Side-chain replacements in a minibinder against a Brachybacterium LacI-type protein

The target was an HTH lacI-type domain-containing protein from Brachybacterium, possibly a single domain of it.

Target sequence: MQRKPIRRPTIATMAGDLGVSPATVSYALNDKPGVSPALRERILAHAREVGWVPNFGAKALRLGLTGNIGLVLVRDPEEISREPYYSSVTAGIESATSASGYELLLRFVEGGTAAELDVYRSWAENRRVDGVVLLDLSVDDPRPRALEELGMPFAVLGDHGGDERFVKVVTPESSDAQILVDHVLACGYDACIQLTGPMRYGHETRRADLLRELCAEAGLRHVLAEAPYTIAGGTQAFSRIGDLDGARAAVIASSDLIALGALREIRSRGIDVPRQMGVISWDDSLIAEVAAPAITALDRAPFLKGRCAGELLARLVRNEVEAGTASASGPSTLVPRESTGPR

Starting binder sequence: SLEEYLDQFNRDILIMKIKQSINIMQQMKDEGFGNLDEDDLVPEGKVSLKDFLAPYEGMSDEEMDEYFANFDEEDAKAFALETLQYMIKMLQ

Computed backbone of the complex, before any changes:
Amino acid sequence: MQRKPIRRPTIATMAGDLGVSPATVSYALNDKPGVSPALRERILAHAREVGWVPNFGAKALRLGLTGNIGLVLVRDPEEISREPYYSSVTAGIESATSASGYELLLRFVEGGTAAELDVYRSWAENRRVDGVVLLDLSVDDPRPRALEELGMPFAVLGDHGGDERFVKVVTPESSDAQILVDHVLACGYDACIQLTGPMRYGHETRRADLLRELCAEAGLRHVLAEAPYTIAGGTQAFSRIGDLDGARAAVIASSDLIALGALREIRSRGIDVPRQMGVISWDDSLIAEVAAPAITALDRAPFLKGRCAGELLARLVRNEVEAGTASASGPSTLVPRESTGPR
Amino acid sequence: SLEEYLDQFNRDILIMKIKQSINIMQQMKDEGFGNLDEDDLVPEGKVSLKDFLAPYEGMSDEEMDEYFANFDEEDAKAFALETLQYMIKMLQ
């Protein structure tokens, strides 16, 4: 049998060759704990044998290209739980930009909107990107004006709630809220406990207003507490509301980590999920799927939304889009799991 | 499968998932919930949960980016798979 050419050695191929995990190889090469001296020497000897060197070329390629479409994600401890949504949106944007001959330049920043604006200024000055996608726009958001002053084309993903006619992909917030309330009613819960994310975000305020209105129309009791997007945030927000004197309530959490924190607190109180209380996440994720009990979640099709935004931006940078163009995104799908159910 | 799920993501997105999953596991550890017990018998060729998380304790986001800077897409996918497996174990 003729041998295939030897591939360039990587951490992954060496892990396969040696029958060890990628972390084991990485930690041995970087002198990290958790690898026995004997195994470390085996790994180092194998690396020498196959001629492994650090892949500095991948770093250079990642950083060095012009003609990119840009996306800035603000890193904030309170934003960590939105990662499943953001990773899927980002993948959708990348798929669309790759199909259009562009590369996606992704940046994470700390320091909030000010740090994000600094990236846009640097990108404009250095011509690093041809346009950007903006997520999570709010009324009076400074980013659109700053980008206009820089001459940087941009497309918005989401409804900003203002009168400006941005080039945008519209998300179905009303439909999403209706899906969740319909499910709460179908399961026979008598109250909705809404655990929002930080209310400085327009989408959180919009969701709060929508659930308040829909619950009132449906005759459901509605109470609300604000949380950061963290496990501890969900636990503490639920604790501020409590069990509503034993009412059969459904918790609707803005993220999977808020839902997980609430679920932990509900169960620590001896409250049965789903029979006594339900738990719902506004975002679907691996955590929602594998938690015990598995968490009912709304699949908002973030990959498709990202693809729509990337396609719209690619057309915009090519001057193929009229000012104020709005594109619809597809509907969301409820994924029922173990955390909600009938009496 | 996890492997099929991860196939849709490029290197940069895979690194984002690794970093976020590590941060989530650190939150679970800090809150004292999840399956936090270390395996008493760590299989040959694997790192304990404690030792898996140890290098990232106290790292800045920039320091994590530096650690993963040499990962190509194949490395990132393999490491993401392993990272998610630890997180799933903690959640069950």
């Amino acid at each position: 049998m003729q041998r295939k050419p030897i591939r360039r050695p990587t951490i992954a191929t060496m892990a396969g060759d040696l029958g060890v995990s990628p972390a084991t190889v990485s930690y041995a090469l970087n002198d990290k704990p958790g690898v026995s001296p004997a195994l470390r020497e085996r790994i180092l000897a194998h690396a020498r044998e196959v001629g492994w060197v650090p892949n500095f070329g991948a770093k250079a390629l990642r950083l060095g290209l012009t003609g990119n479409i840009g996306l800035v994600l603000v890193r904030d401890p309170e934003e960590i739980s939105r990662e499943p949504y953001y990773s899927s949106v980002t993948a959708g944007i990348e798929s669309a930009t790759s199909a259009s001959g562009y590369e996606l330049l992704l940046r994470f920043v700390e320091g909030g909107t000010a740090a994000e604006l600094d990236v846009y200024r640097s990108w404009a000055e250095n011509r690093r990107v041809d346009g950007v996608v903006l997520l999570d726009l709010s009324v009076d958001d400074p980013r659109p004006r700053a980008l206009e002053e820089l001459g940087m084309p941009f497309a918005v993903l989401g409804d900003h709630g203002g009168d400006e006619r941005f080039v945008k992909v519209v998300t179905p917030e009303s439909s999403d809220a209706q899906i969740l309330v319909d499910h709460v009613l179908a399961c026979g819960y008598d109250a909705c406990i809404q655990l929002t994310g930080p209310m400085r975000y327009g989408h959180e305020t919009r969701r709060a207003d929508l659930l308040r209105e829909l619950c009132a129309e449906a005759g459901l009791r509605h109470v609300l507490a604000e949380a950061p997007y963290t496990i501890a945030g969900g636990t503490q927000a639920f604790s501020r509301i409590g069990d509503l004197d034993g009412a059969r309530a459904a918790v609707i959490a803005s993220s999977d980590l808020i839902a997980l924190g609430a679920l932990r607190e509900i169960r620590s109180r001896g409250i049965d999920v789903p029979r006594q209380m339900g738990v719902i996440s506004w975002d679907d994720s691996l955590i929602a799927e594998v938690a015990a009990p598995a968490i009912t979640a709304l699949d908002r099709a973030p990959f498709l939304k990202g693809r729509c935004a990337g396609e719209l931006l690619a057309r915009l940078v090519r001057n193929e889009v009229e000012a104020g163009t709005a594109s619809a995104s597809g509907p969301s799908t409820l994924v029922p799991r173990e955390s909600t159910g009938p009496r | 499968s996890l492997e099929e799920y991860l196939d849709q993501f490029n290197r940069d997105i895979l690194i984002m998932k690794i970093k976020q999953s590590i941060n989530i596991m650190q939150q679970m550890k800090d809150e004292g919930f999840g399956n936090l017990d270390e395996d008493d018998l760590v299989p040959e060729g694997k790192v304990s949960l404690k030792d898996f998380l140890a290098p990232y304790e106290g790292m800045s986001d920039e320091e994590m980016d530096e650690y993963f800077a040499n990962f190509d897409e194949e490395d990132a996918k393999a490491f993401a798979l392993e990272t998610l497996q630890y997180m799933i174990k903690m959640l069950q």

All structures and effects on binding described here were computed by a predictive model, not measured.

The first mutant, N70F, was predicted to be harmful. Binder position 70 lay in a loop, where neither asparagine nor phenylalanine made steady contact with the target. Elsewhere, binder L91 lost its packing against target V290, but nothing at the replaced position explained why. The starting design remained the running best.

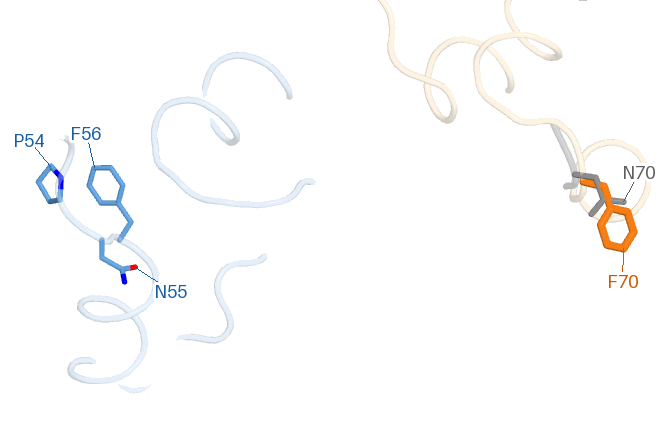
N70F near target P54, N55 and F56, with the old side chain gray, the new one orange and target residues blue, as in all close-ups. These views use one predicted model apiece and draw its polar contacts as dashes; the discussion ignores those that don't recur across predictions.

The replacement K17M, in the binder's second helix, was expected to help. Lysine had formed a salt bridge with target E83 and a hydrogen bond to target S87. Methionine gave up both but still packed against S87, while binder Q20 gained a hydrogen bond to that serine and binder I24 reached target P84. An uncharged residue may have let the helix settle better, outweighing the lost salt bridge. K17M entered the running best.

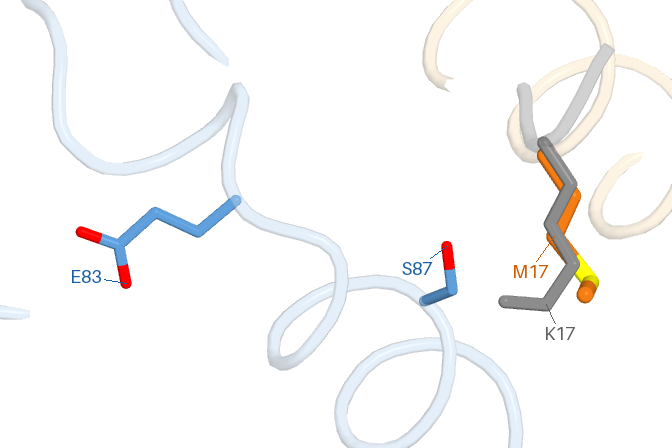
K17M with target E83 and S87.

E62L, in the fourth helix, was predicted to be advantageous. The glutamate had no lasting partner on the target, whereas leucine packed against target F108 and E110. The replacement probably both covered an aromatic surface and removed a negative charge from the vicinity of E110. It was carried forward with K17M.

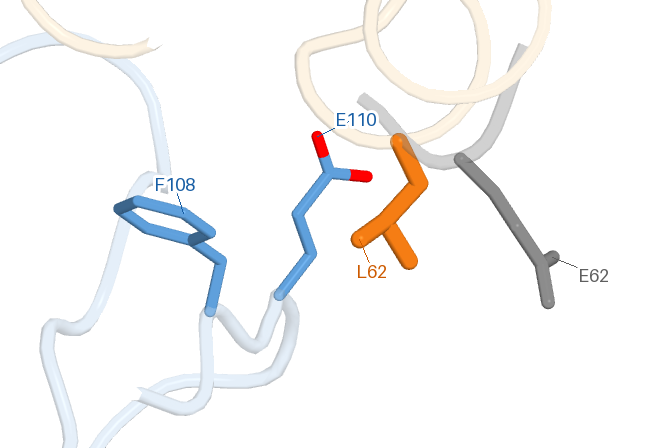
E62L with target F108 and E110.

M28L was expected to hurt and was not kept. In the second helix, methionine had rested against target I287, but leucine met target I231 instead. Binder M87 also lost touch with I287, and binder Q20 and L62 lost packing contacts. Although both side chains are hydrophobic, the branched leucine apparently could not reproduce the reach of the flexible methionine.

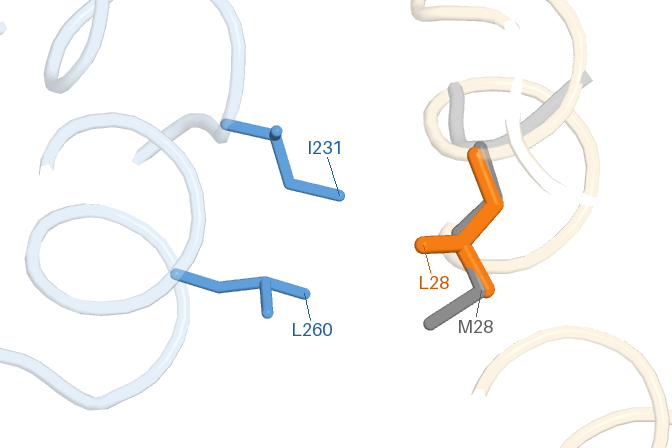
M28L with target I231 and L260, the old binder laid onto the new pose.

A harmful effect was predicted for I24T. This isoleucine in the second helix had packed against a nonpolar patch made of target P84, L257 and I287. Threonine only grazed target I231, L257 and I287. Being smaller and carrying a hydroxyl group, it probably covered the patch poorly, so I24 stayed.

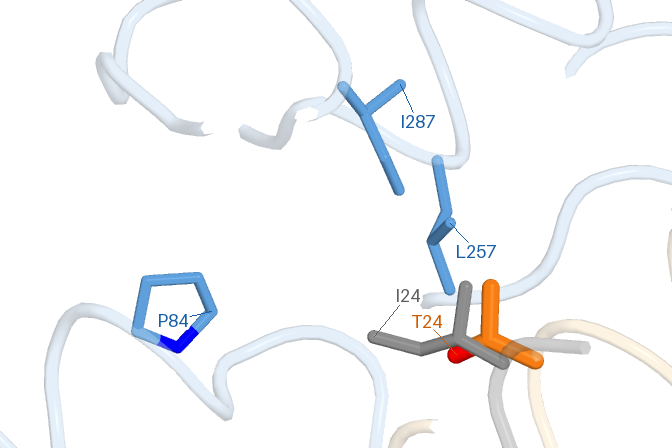
I24T with target P84, L257 and I287.

The double mutant I24Y/G32K was predicted to be severely damaging, and the model could not place it on the target with confidence. Before the change, binder I24 had occupied the nonpolar patch, and the backbone of loop residue G32 had hydrogen-bonded to target R264. Tyrosine may have been too bulky, or lysine unwelcome near the arginine, but the two effects could not be separated. Both replacements were dropped.

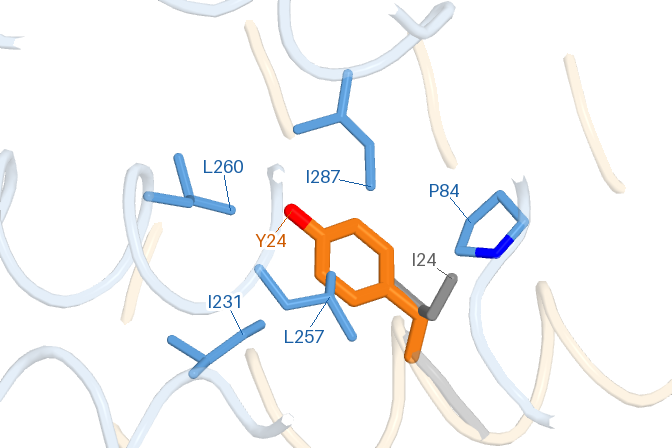
I24Y with target P84, I231, L257, L260 and I287, the variant laid onto the earlier design's pose.

On its own, I24M was expected to hurt greatly. It too yielded no reliable binding arrangement, so there were no new contacts to compare with isoleucine's packing on target P84, L257 and I287. Together with the threonine result, this suggested that the site needed isoleucine's compact, branched shape as well as its hydrophobicity. The running best was unchanged.

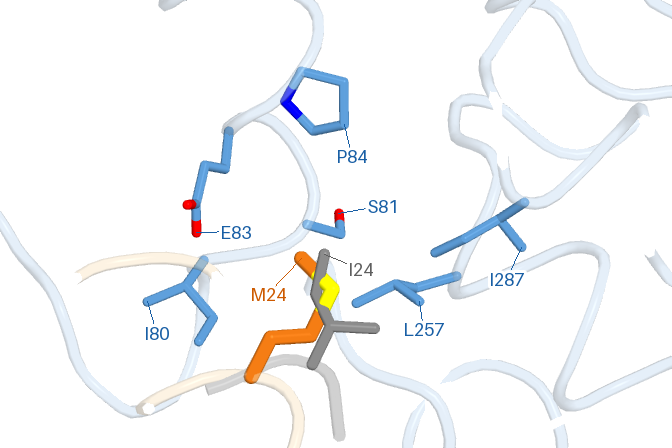
I24M with target residues including P84, L257 and I287.

L2M/D12S was predicted to be harmful and was set aside. In the first helix, binder L2 had packed against target L286, and in the second, D12 had brushed target L106. Neither new residue held a steady contact, although binder D75 gained a hydrogen bond to target T10. The lost leucine packing was a plausible cause, but neither replacement was tried alone.

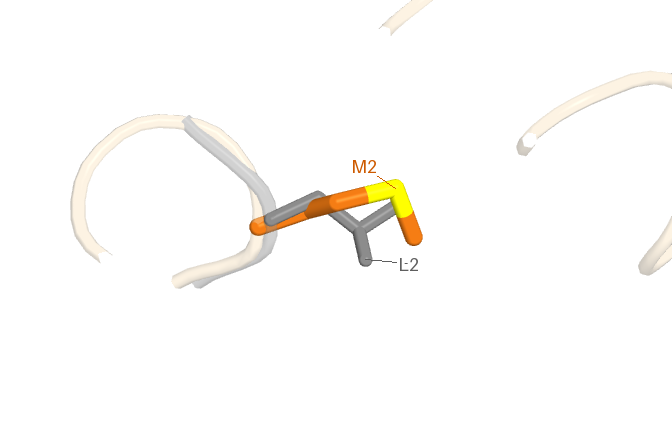
L2M with the old binder laid onto the new pose and no target residue close enough to draw.

The loop replacement S60D was expected to hurt. Serine had lain at the edge of contact with target E110, and aspartate made no stable contact, perhaps because the two negative charges repelled each other. Farther away, binder L2 left target L286, and binder Q20 lost its contacts with target R82 and the E83 backbone. Serine was retained.

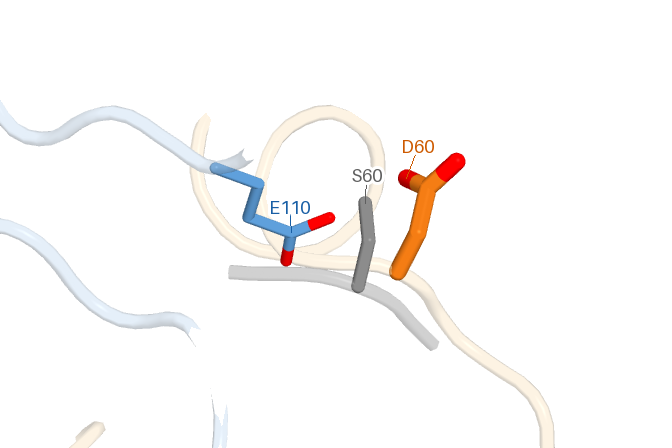
S60D with target E110, the old binder laid onto the new pose.

Shortening a side chain in the second helix with M16A was predicted to be damaging. Methionine had spanned target S87, T90 and F108, whereas alanine reached only F108. Binder F9 picked up a contact with S87, but binder Q20 lost its hydrogen bond to the target E83 backbone and L62 no longer met target E110. A methyl group seemed too small to fill this space, and M16 was kept.

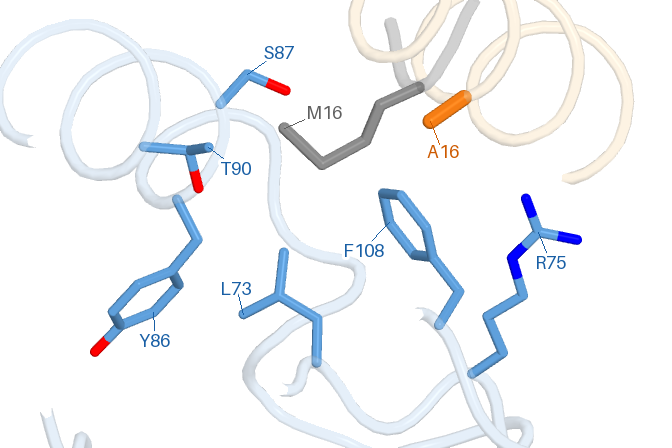
M16A with target residues including S87, T90 and F108.

For E31D/L91I, the prediction was strongly harmful. At the end of the second helix, E31 had packed against target I231 and A232 and hydrogen-bonded to target T235 and, through its backbone, R264. The shorter aspartate kept only a faint contact with A232. In the fifth helix, isoleucine touched the same target residues as leucine had: L260, I287 and V290. The binder also shifted, and its I24 lost target I287. The contacts pointed toward E31D, but L91I could have contributed, and neither was kept.

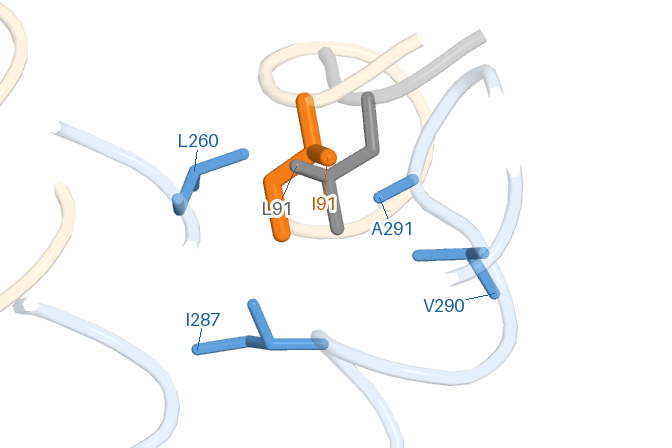
L91I with target L260, I287, V290 and A291.

N23Q, in the second helix, was expected to hurt. Asparagine had only skimmed target R82, while the longer glutamine hydrogen-bonded to target R75 and packed against target I80. However, binder I13 lost target E94, and binder Q20, though now packing against target E83, lost R82 and its bond to the E83 backbone. The local gain may have come at its neighbors' expense, and N23 stayed.

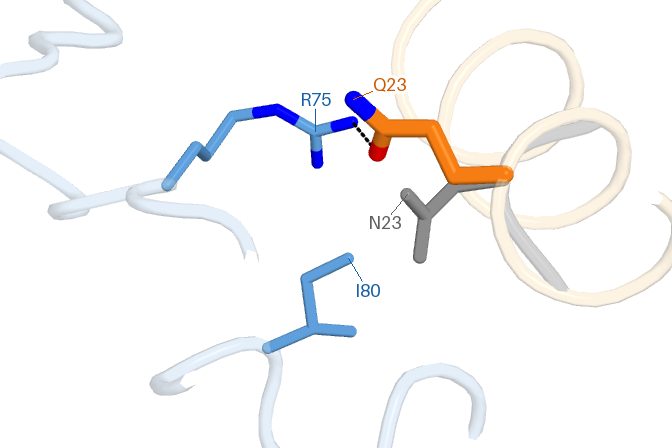
N23Q with target R75 and I80, the old binder laid onto the new pose.

The mutant M16K/D61I was predicted to be highly damaging and was discarded. Lysine kept target F108 and formed a salt bridge with target E83, but gave up methionine's packing on target S87 and T90. In the fourth helix, isoleucine still touched target R75 but lacked aspartate's salt bridge to it and the backbone hydrogen bond to target E110. Binder D65 paired with R75 instead. The new salt bridges apparently did not make up for the losses, though the cost could not be assigned to either replacement.

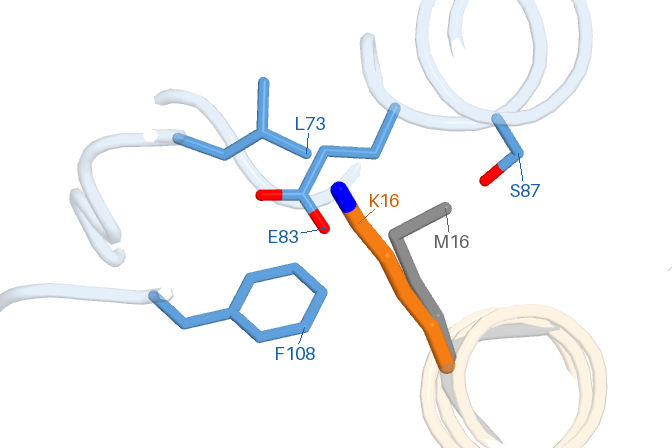
M16K with target L73, E83, S87 and F108, the old binder laid onto the new pose.

G32W/L91F was expected to hurt badly. Tryptophan packed against target L260 and R264 in place of glycine's backbone hydrogen bond to R264, and phenylalanine added target A291 to leucine's partners. Yet the binder moved, and its L2, I13 and Q20 lost some contacts even as others formed. One or both rings may have crowded this end of the interface. The running best kept G32 and L91.

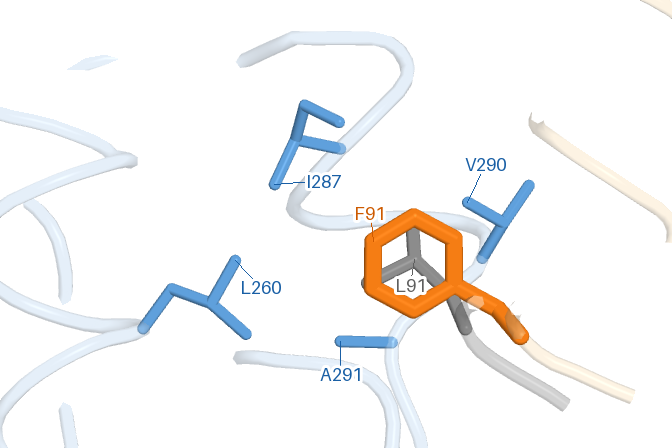
L91F with target L260, I287, V290 and A291, the old binder laid onto the new pose.

In the second helix, M17T/Q20N was predicted to be helpful. Threonine hydrogen-bonded to target S87, which methionine had only packed against. Asparagine exchanged glutamine's hydrogen bonds to target S87 and the E83 backbone for bonds to target R75 and the S81 backbone, while still touching R82. Binder Q8 also reached target F303, and binder F9 and I13 met S87. The shorter polar side chains may have allowed a closer fit, although the credit belonged to the pair. This mutant became the running best.

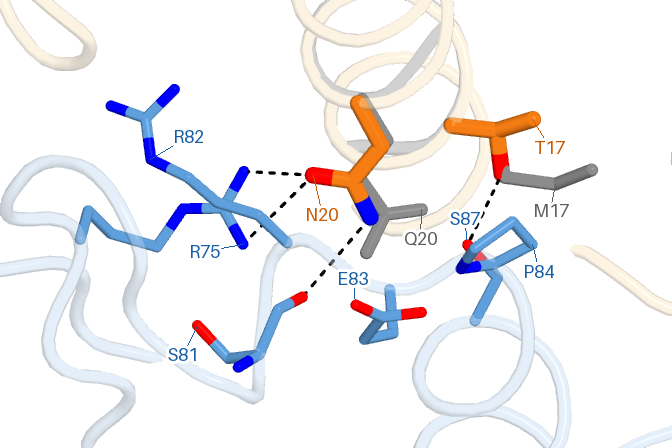
Q20N and M17T with target R75, S81, R82, E83, P84 and S87.

N23Q/M87H was predicted to be harmful. Glutamine kept asparagine's packing on target R82 and again bonded to target R75. In the fifth helix, histidine packed against target I287, where methionine had lightly touched it and L286. Meanwhile, binder N20 lost its bond to the target S81 backbone, and binder L2 and Q8 lost target L286 and F303. As before, Q23 may have disturbed position 20, but histidine's share was unknown. Neither replacement was adopted.

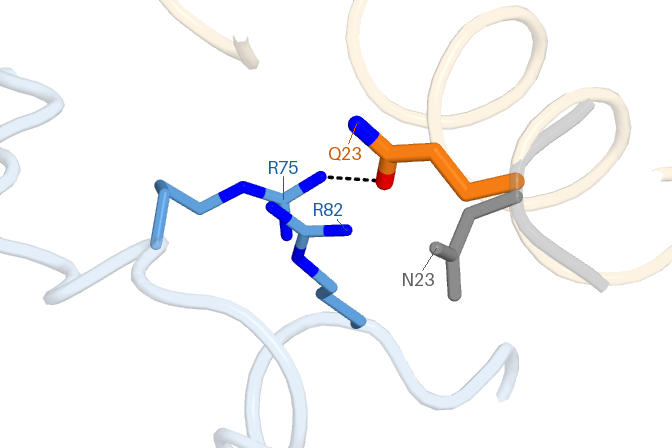
N23Q with target R75 and R82.

The best design overall carried M17T/Q20N/E62L. It was predicted to bind far better than the starting design, with a confidently modelled interface.

Final binder sequence: SLEEYLDQFNRDILIMTIKNSINIMQQMKDEGFGNLDEDDLVPEGKVSLKDFLAPYEGMSDLEMDEYFANFDEEDAKAFALETLQYMIKMLQ

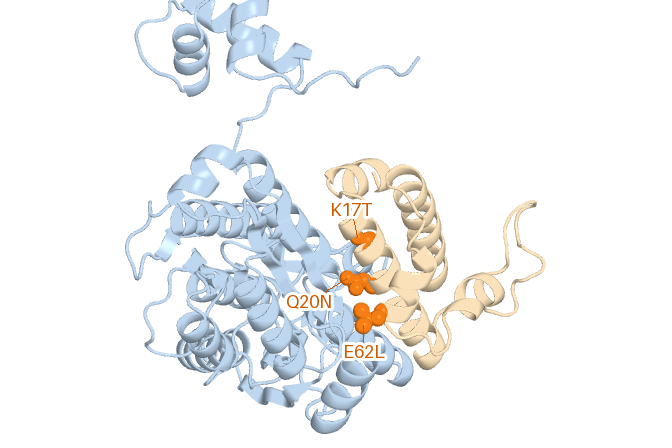
The final complex, with the target pale blue, the binder pale orange and side chains that differ from the start as orange spheres.

The predictions favored well-fitted hydrophobic side chains over the target's nonpolar surfaces. Isoleucine at binder position 24, against target P84, L257 and I287, was preferred to every alternative tried, with methionine at 28 beside it. Binder L84, I88 and L91 continued that surface across target L260, L286, I287 and V290. Around target F108, the predictions favored methionine at binder position 16 and leucine at 62.

Between these patches, short, uncharged polar residues were favored: binder T17 for target S87, and binder N20 for target R75 and the S81 backbone. Binder E31, G32 and D61 supplied bonds to target T235, R264 and R75, respectively, and were best left in place, although they were only changed in double mutants. The predictions argued against negative charge near target E110, glutamine at binder position 23, and aromatic rings at 32 and 91 together. A new hydrogen bond or salt bridge was no guarantee of better predicted binding when existing contacts were lost along with it.